Mutating a minibinder against a thioesterase domain-containing protein

The target is a thioesterase domain-containing protein from Oscillospiraceae.

Target sequence: MTPELKEKLLRYANEKEPFTAHNHIRVCDIDEGSSRLELDLTEQSLNRWGQPHGGVLFTLADDACGLALSGLRQETCVTVSAGIDFLAPAGEARRLIARGRVTRAGRRTCFCQAEITTAQGKLLAVAHSVWAYTGKPLPLGD

Starting binder sequence: DDLEIEAVEAFVFYDPETGDPYLVLRVRFDNGDSHYYSFYDAEDLDEFFDLLDDLDFDIFDYLQ

Structure prediction before any mutation:
Amino acid sequence: MTPELKEKLLRYANEKEPFTAHNHIRVCDIDEGSSRLELDLTEQSLNRWGQPHGGVLFTLADDACGLALSGLRQETCVTVSAGIDFLAPAGEARRLIARGRVTRAGRRTCFCQAEITTAQGKLLAVAHSVWAYTGKPLPLGD
Amino acid sequence: DDLEIEAVEAFVFYDPETGDPYLVLRVRFDNGDSHYYSFYDAEDLDEFFDLLDDLDFDIFDYLQ
């Protein structure tokens, strides 16, 4: 991936989706079929037990997968099916890291995986998803 | 008599020991019968989506 395309993708990912900003998600890297995101937990990110809300974890994982697809091919995409497994509590962690990876890619469809860890590498959740490219270009701008 | 596809439902599963994901499509027909198809790679899934298009079933009407 060229540095120019990576910069456009990162700008698009961090500027164009209000839901990403609302959840305090930062897109740190996008490459061909991969992504790395960070989320700083706030009180609004937590469930009643003081742990990351399951919906926040799924949002982070979904973004990681979708942006991995955006890095592979600059087309819009839609989710065919997705699932997440919650493996461990975050404990005292305040920063979460998500890594998205396209595991198989066809002409129209992709299988994707996201792993969510603490900054220390503790695995909190794993998501698996299947996506389809729509054929419409990403609106990256100039 | 020829049956018509009423719905296609998608489920992602994984092997808990290997972590390998796969997609299952449940094709439901208008007579109440269902057939299940498993896909472990994207090329086979692409071909199945092409088959649905040939049958005038627009899978994108059901995707998010």

All structures and binding effects here are computed, and would need experiments to confirm them.

Variant 1. With A10L and L63M in the binder, the modelled interface deteriorates sharply. In the starting design, A10 on strand 1 lies against target V80, and L63 on helix 2 meets target V78 and V80. The variant cannot be placed reliably, so its contacts are unknown. Leucine may crowd the space beside V80, but either mutation could be responsible.

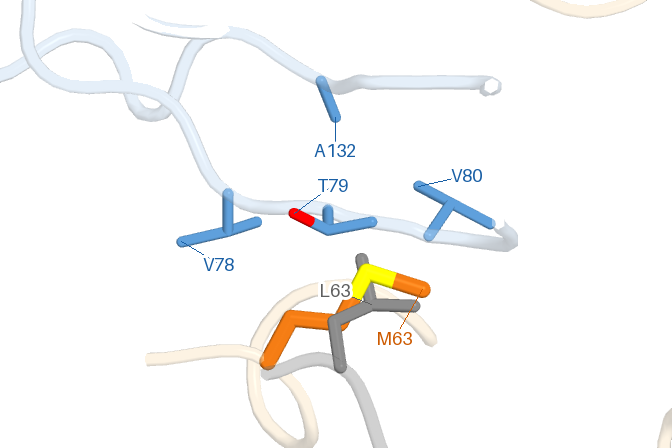
L63M beside target V78, T79, V80 and A132, with the old side chain gray, the new one orange and target residues blue. Only one of the repeated predictions is pictured each time, with dashes for its possible hydrogen bonds; the discussion ignores those that don't recur across predictions.

Variant 2. The D50Q, D53N double mutant is predicted to bind more weakly. On binder helix 1, D50 forms salt bridges with target R107 and R108, and D53 with R108. The amides are polar but uncharged, and no dependable pose emerges. Lost attraction to the target's arginine loop is the likely cause.

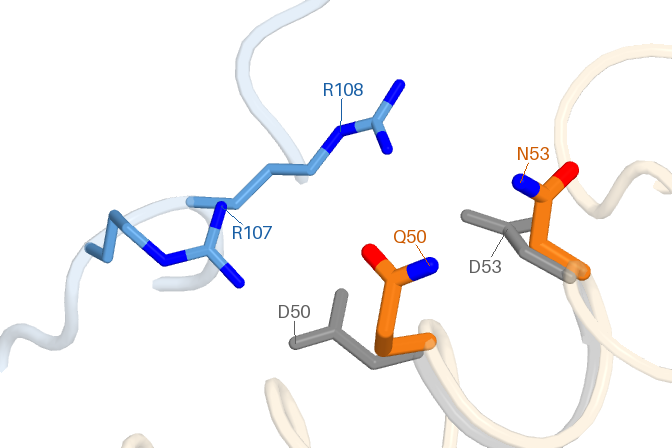
D50Q and D53N with target R107 and R108.

Variant 3. D50S alone underperforms in silico. Serine is short and neutral, so it cannot reproduce the salt bridges to target R107 and R108, and the binder's placement becomes uncertain. Keeping D53 apparently does not compensate.

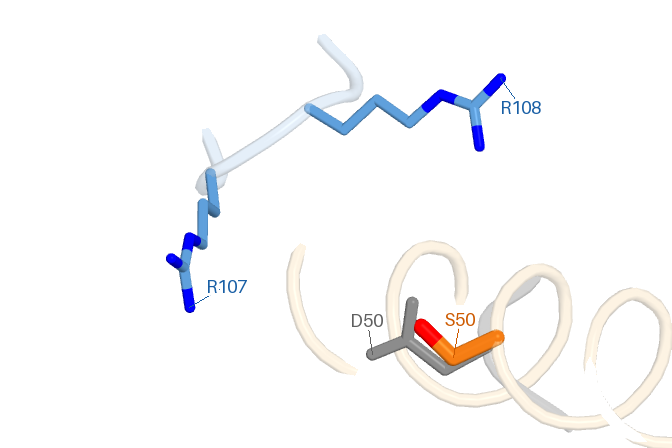
D50S near target R107 and R108.

Variant 4. V12Q with A42L gives much lower predicted affinity. Binder V12 rests on target S81 and A82, with a backbone hydrogen bond to S81. A42, on binder helix 1, fits against target A105 and F111 and has a backbone hydrogen bond to T109. Burying a polar group at 12 or crowding the target at 42 could each do harm, though there is no trustworthy structure to inspect.

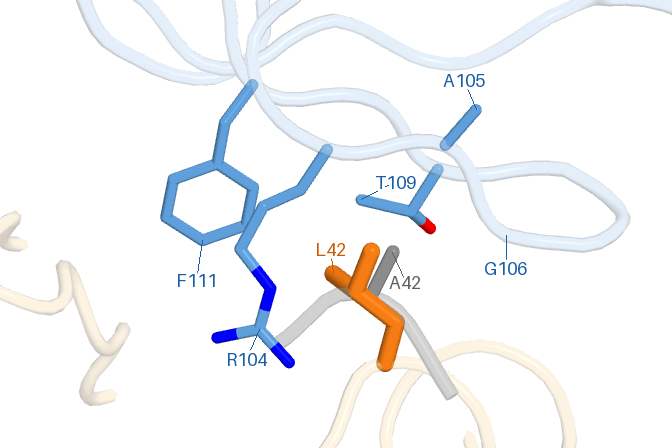
A42L among target R104, A105, G106, T109 and F111.

Variant 5. D46N is predicted to bind far more weakly. Binder D46 nestles against target G106, R107 and R108, hydrogen bonding to the backbone of R107, R108 and T109 and to the T109 side chain. Asparagine is nearly the same size, yet yields no clear binding mode. The loop probably needs a carboxylate to accept bonds from its backbone NH groups, and an amide replaces an acceptor with a donor while removing the charge.

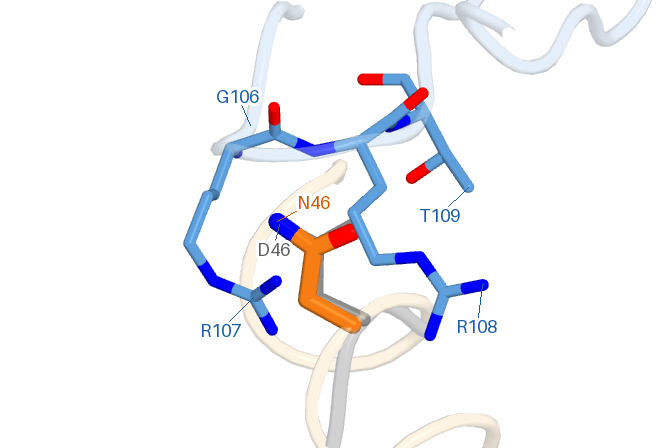
D46N laid onto the parent's pose, with target G106, R107, R108 and T109.

Variant 6. Y40H leaves predicted affinity about the same. Both residues at this binder loop position make a backbone hydrogen bond to target R104, which may be why the choice of ring matters little. The mutation is not kept.

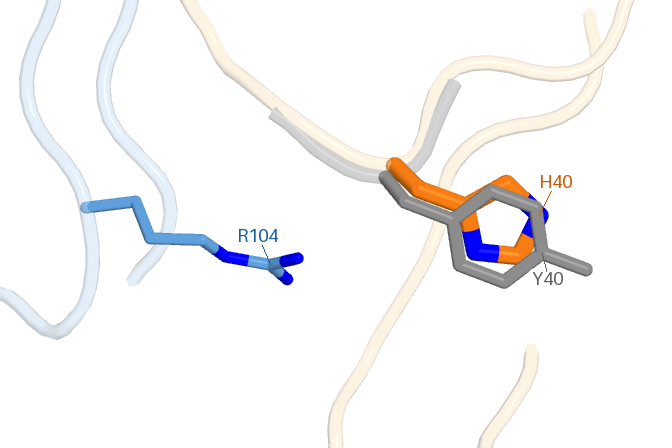
Y40H next to target R104.

Variant 7. D46Q underperforms badly in silico. Glutamine puts a longer, neutral side chain where aspartate bonds to target R107 through T109, and the complex is no longer well defined. Since both amides fare poorly, the carboxylate itself seems to be what counts.

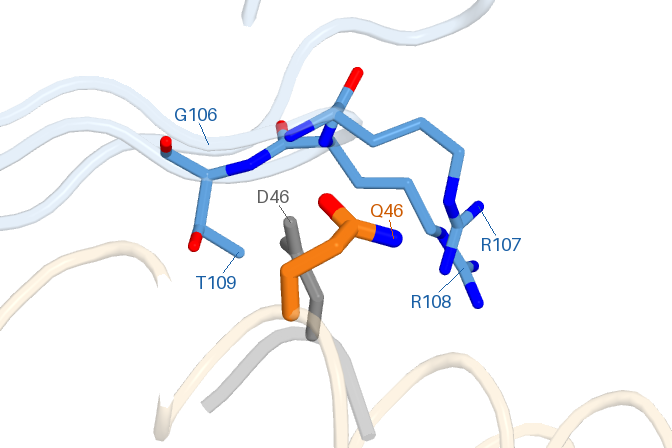
D46Q superimposed on the parent's pose, beside target G106 through T109.

Variant 8. With Y14W, the modelled interface improves. Tyrosine on binder strand 1 lies against target D85 and H128. Tryptophan keeps both contacts, reaches G83 and hydrogen bonds to D85, so its broader ring and indole NH plausibly explain the gain. Elsewhere, binder D20 picks up a salt bridge with target R104. This variant replaces the starting design as the parent sequence.

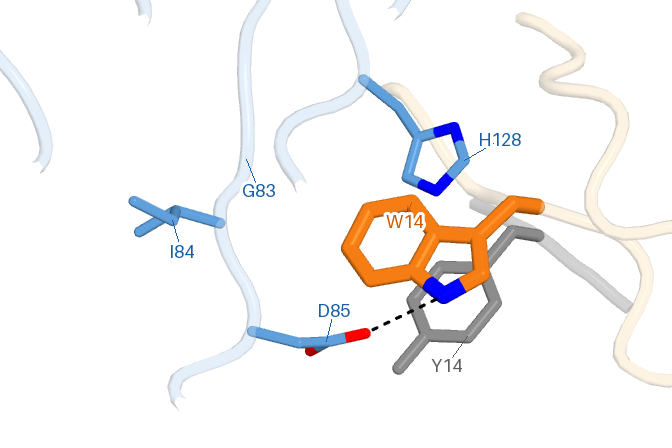
Y14W with target G83, I84, D85 and H128.

Variant 9. L23M plus D50N is predicted to bind much more weakly than the new parent. L23, on binder strand 2, covers a hydrophobic patch of target V80, F111 and V130, while D50 pairs with the target arginines. No reliable pose is found. Lost charge probably contributes, as in variant 3, and flexible methionine may fill the patch less well, but neither mutation is tested alone.

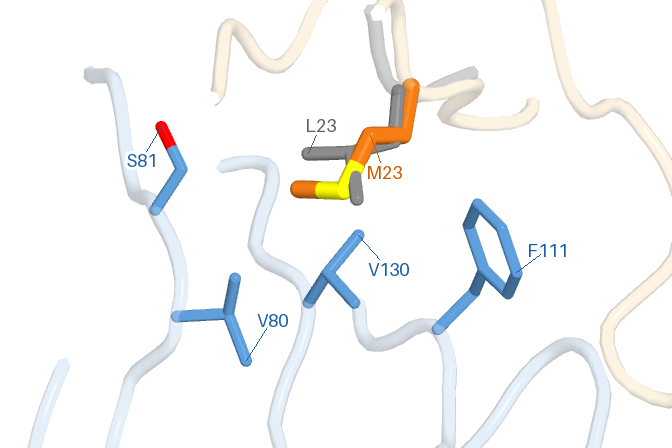
L23M facing target V80, S81, F111 and V130.

Variant 10. For D50F with D53Y, predicted affinity is lower. The salt bridges to target R107 and R108 vanish, and neither ring finds a lasting contact. Target R108 also leaves binder F49 and meets binder F60. Aromatic rings can stack on arginine, but here they seem a poor substitute for charge pairing.

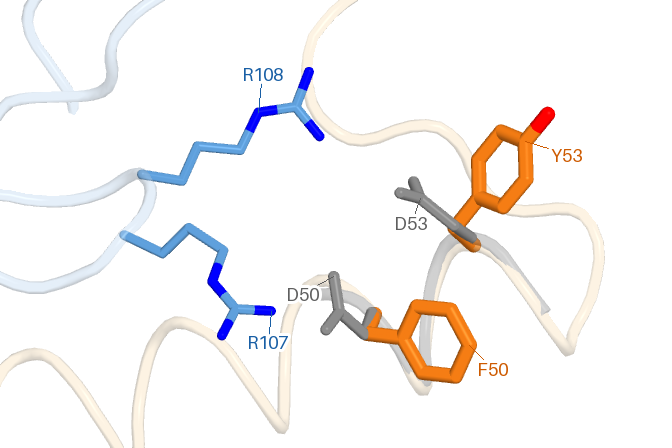
D50F and D53Y alongside target R107 and R108.

Variant 11. F11H with D53F performs about as well as the parent in silico, and is set aside. Binder position 11 only grazes target S81 with either residue. F53 has no stable contact, and target R108 loses its salt bridges to both 53 and 50, again shifting from binder F49 to F60. The bridge from D50 to target R107 survives, which suggests it is the more valuable pairing.

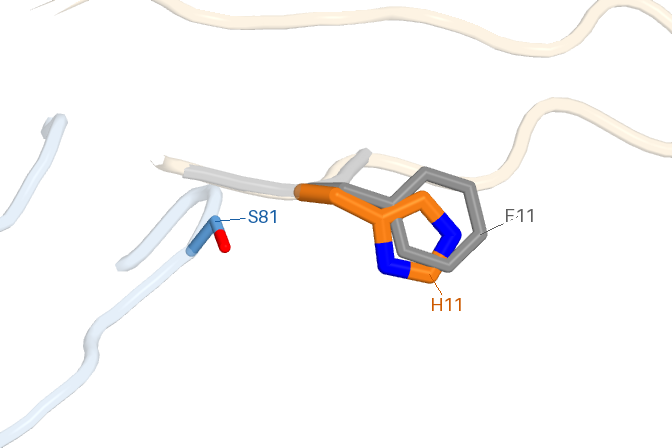
F11H near target S81.

Variant 12. L45N makes the modelled interface deteriorate severely. In the parent, this leucine on binder helix 1 sits against target T109 and F111, whereas the variant has no settled placement. Asparagine probably gives up hydrophobic contact and is costly to shield from water.

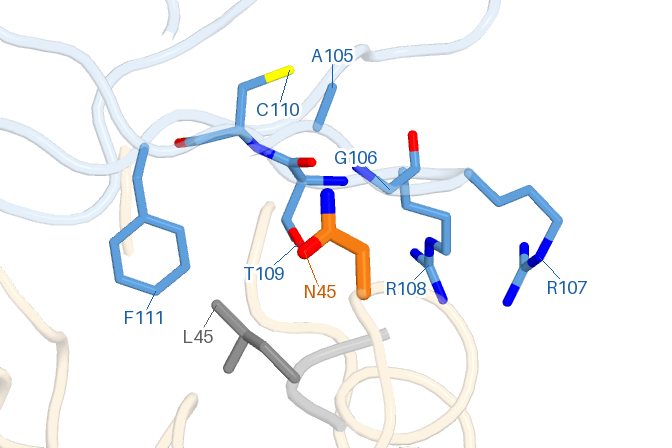
L45N overlaid on the parent's pose, with target A105 through F111.

Variant 13. Predicted affinity is far lower with A42Q. Alanine's methyl group tucks against target A105 and F111, and with glutamine the binder cannot be positioned with confidence. A shortage of room would account for this result and would also fit variant 4, which carries leucine here.

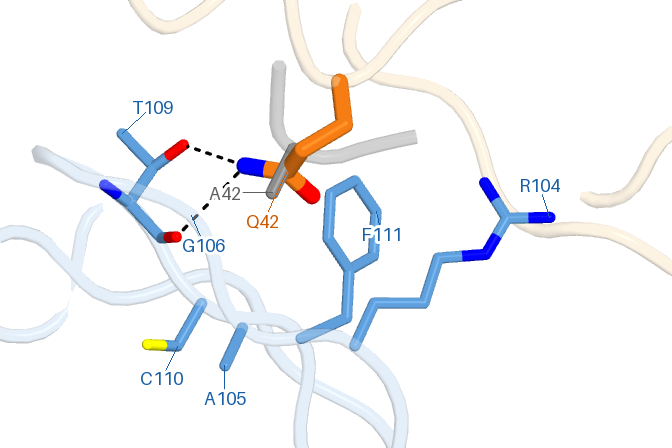
A42Q beside target R104, A105, G106, T109, C110 and F111.

Variant 14. Combining A10G and P21A gives a design predicted to bind more tightly. G10 loses contact with target V80 but keeps the parent's backbone hydrogen bond to S81. A21, on binder strand 2, gives up target F111 and H128 but keeps a backbone hydrogen bond to R104. Binder V12 now reaches target V130, while binder D20 loses its salt bridge. These changes are mostly losses and do not readily explain the gain, though smaller residues may let the strands settle differently. Both mutations enter the parent sequence, with their separate effects unknown.

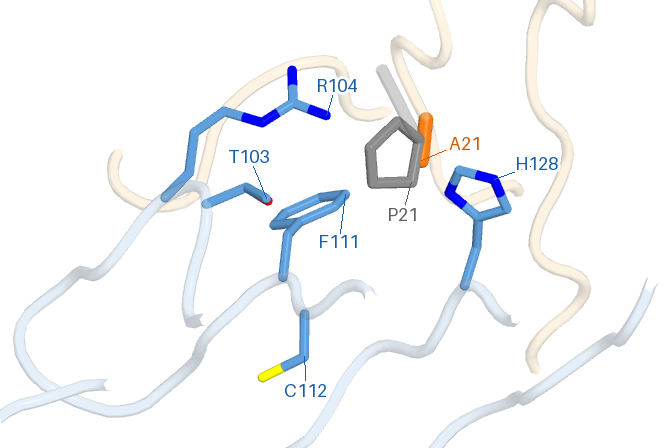
P21A with target T103, R104, F111, C112 and H128.

Variant 15. F60I outperforms the parent in silico and is carried forward. Phenylalanine on binder helix 2 touches target V78, A132, Y133 and T134. Isoleucine retains only T134, while binder Q64 comes to rest on target V78. The smaller side chain may ease the fit of the binder's C-terminal end, but the contacts alone do not establish this.

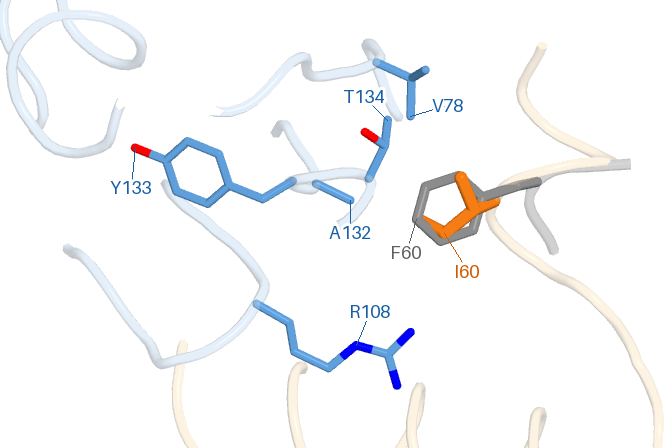
F60I among target V78, R108, A132, Y133 and T134.

Variant 16. After D53E, predicted affinity is essentially unchanged. Glutamate preserves the salt bridge to target R108, although binder D46 no longer packs against that arginine. This agrees with the tolerance at position 53 seen in variant 11, and the parent sequence keeps aspartate.

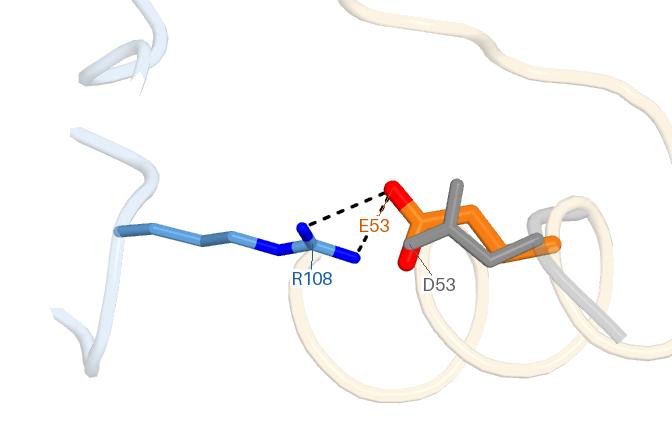
D53E next to target R108.

The best design overall is variant 15, carrying A10G, Y14W, P21A and F60I. It far outperforms the starting design in silico, and its interface is predicted with confidence.

Final binder sequence: DDLEIEAVEGFVFWDPETGDAYLVLRVRFDNGDSHYYSFYDAEDLDEFFDLLDDLDFDIIDYLQ

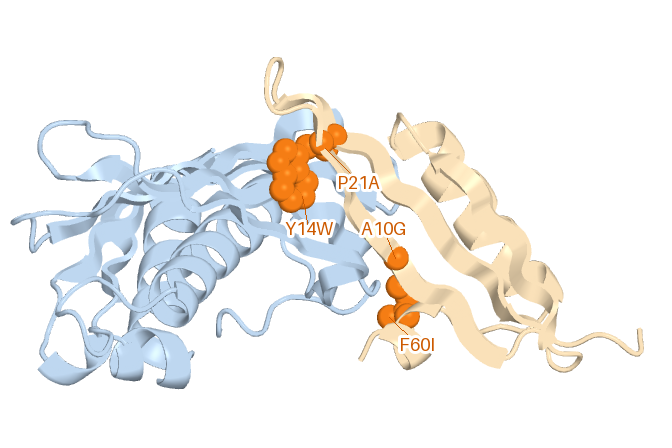
The whole final complex, with the target pale blue, the binder pale orange and side chains that differ from the start as orange spheres.

The predictions favor a binder that grips the target's arginine loop with acidic residues and covers the neighboring strands with closely fitting nonpolar ones. On binder helix 1, that means aspartate at 46 for the backbone of target R107 through T109, aspartate at 50 for R107, a small alanine at 42 and a hydrophobic leucine at 45. On the binder strands, tryptophan is preferred to tyrosine at 14, against target G83, D85 and H128. Binder V12, L23 and L63 also appear worth keeping, although they are only changed in double mutants.

Smaller residues are favored at binder positions 10 and 21 as a pair, and isoleucine over phenylalanine at 60, while 11, 40 and 53 tolerate some change. The predictions argue against neutralizing 46 or 50, enlarging 42 or making 45 polar.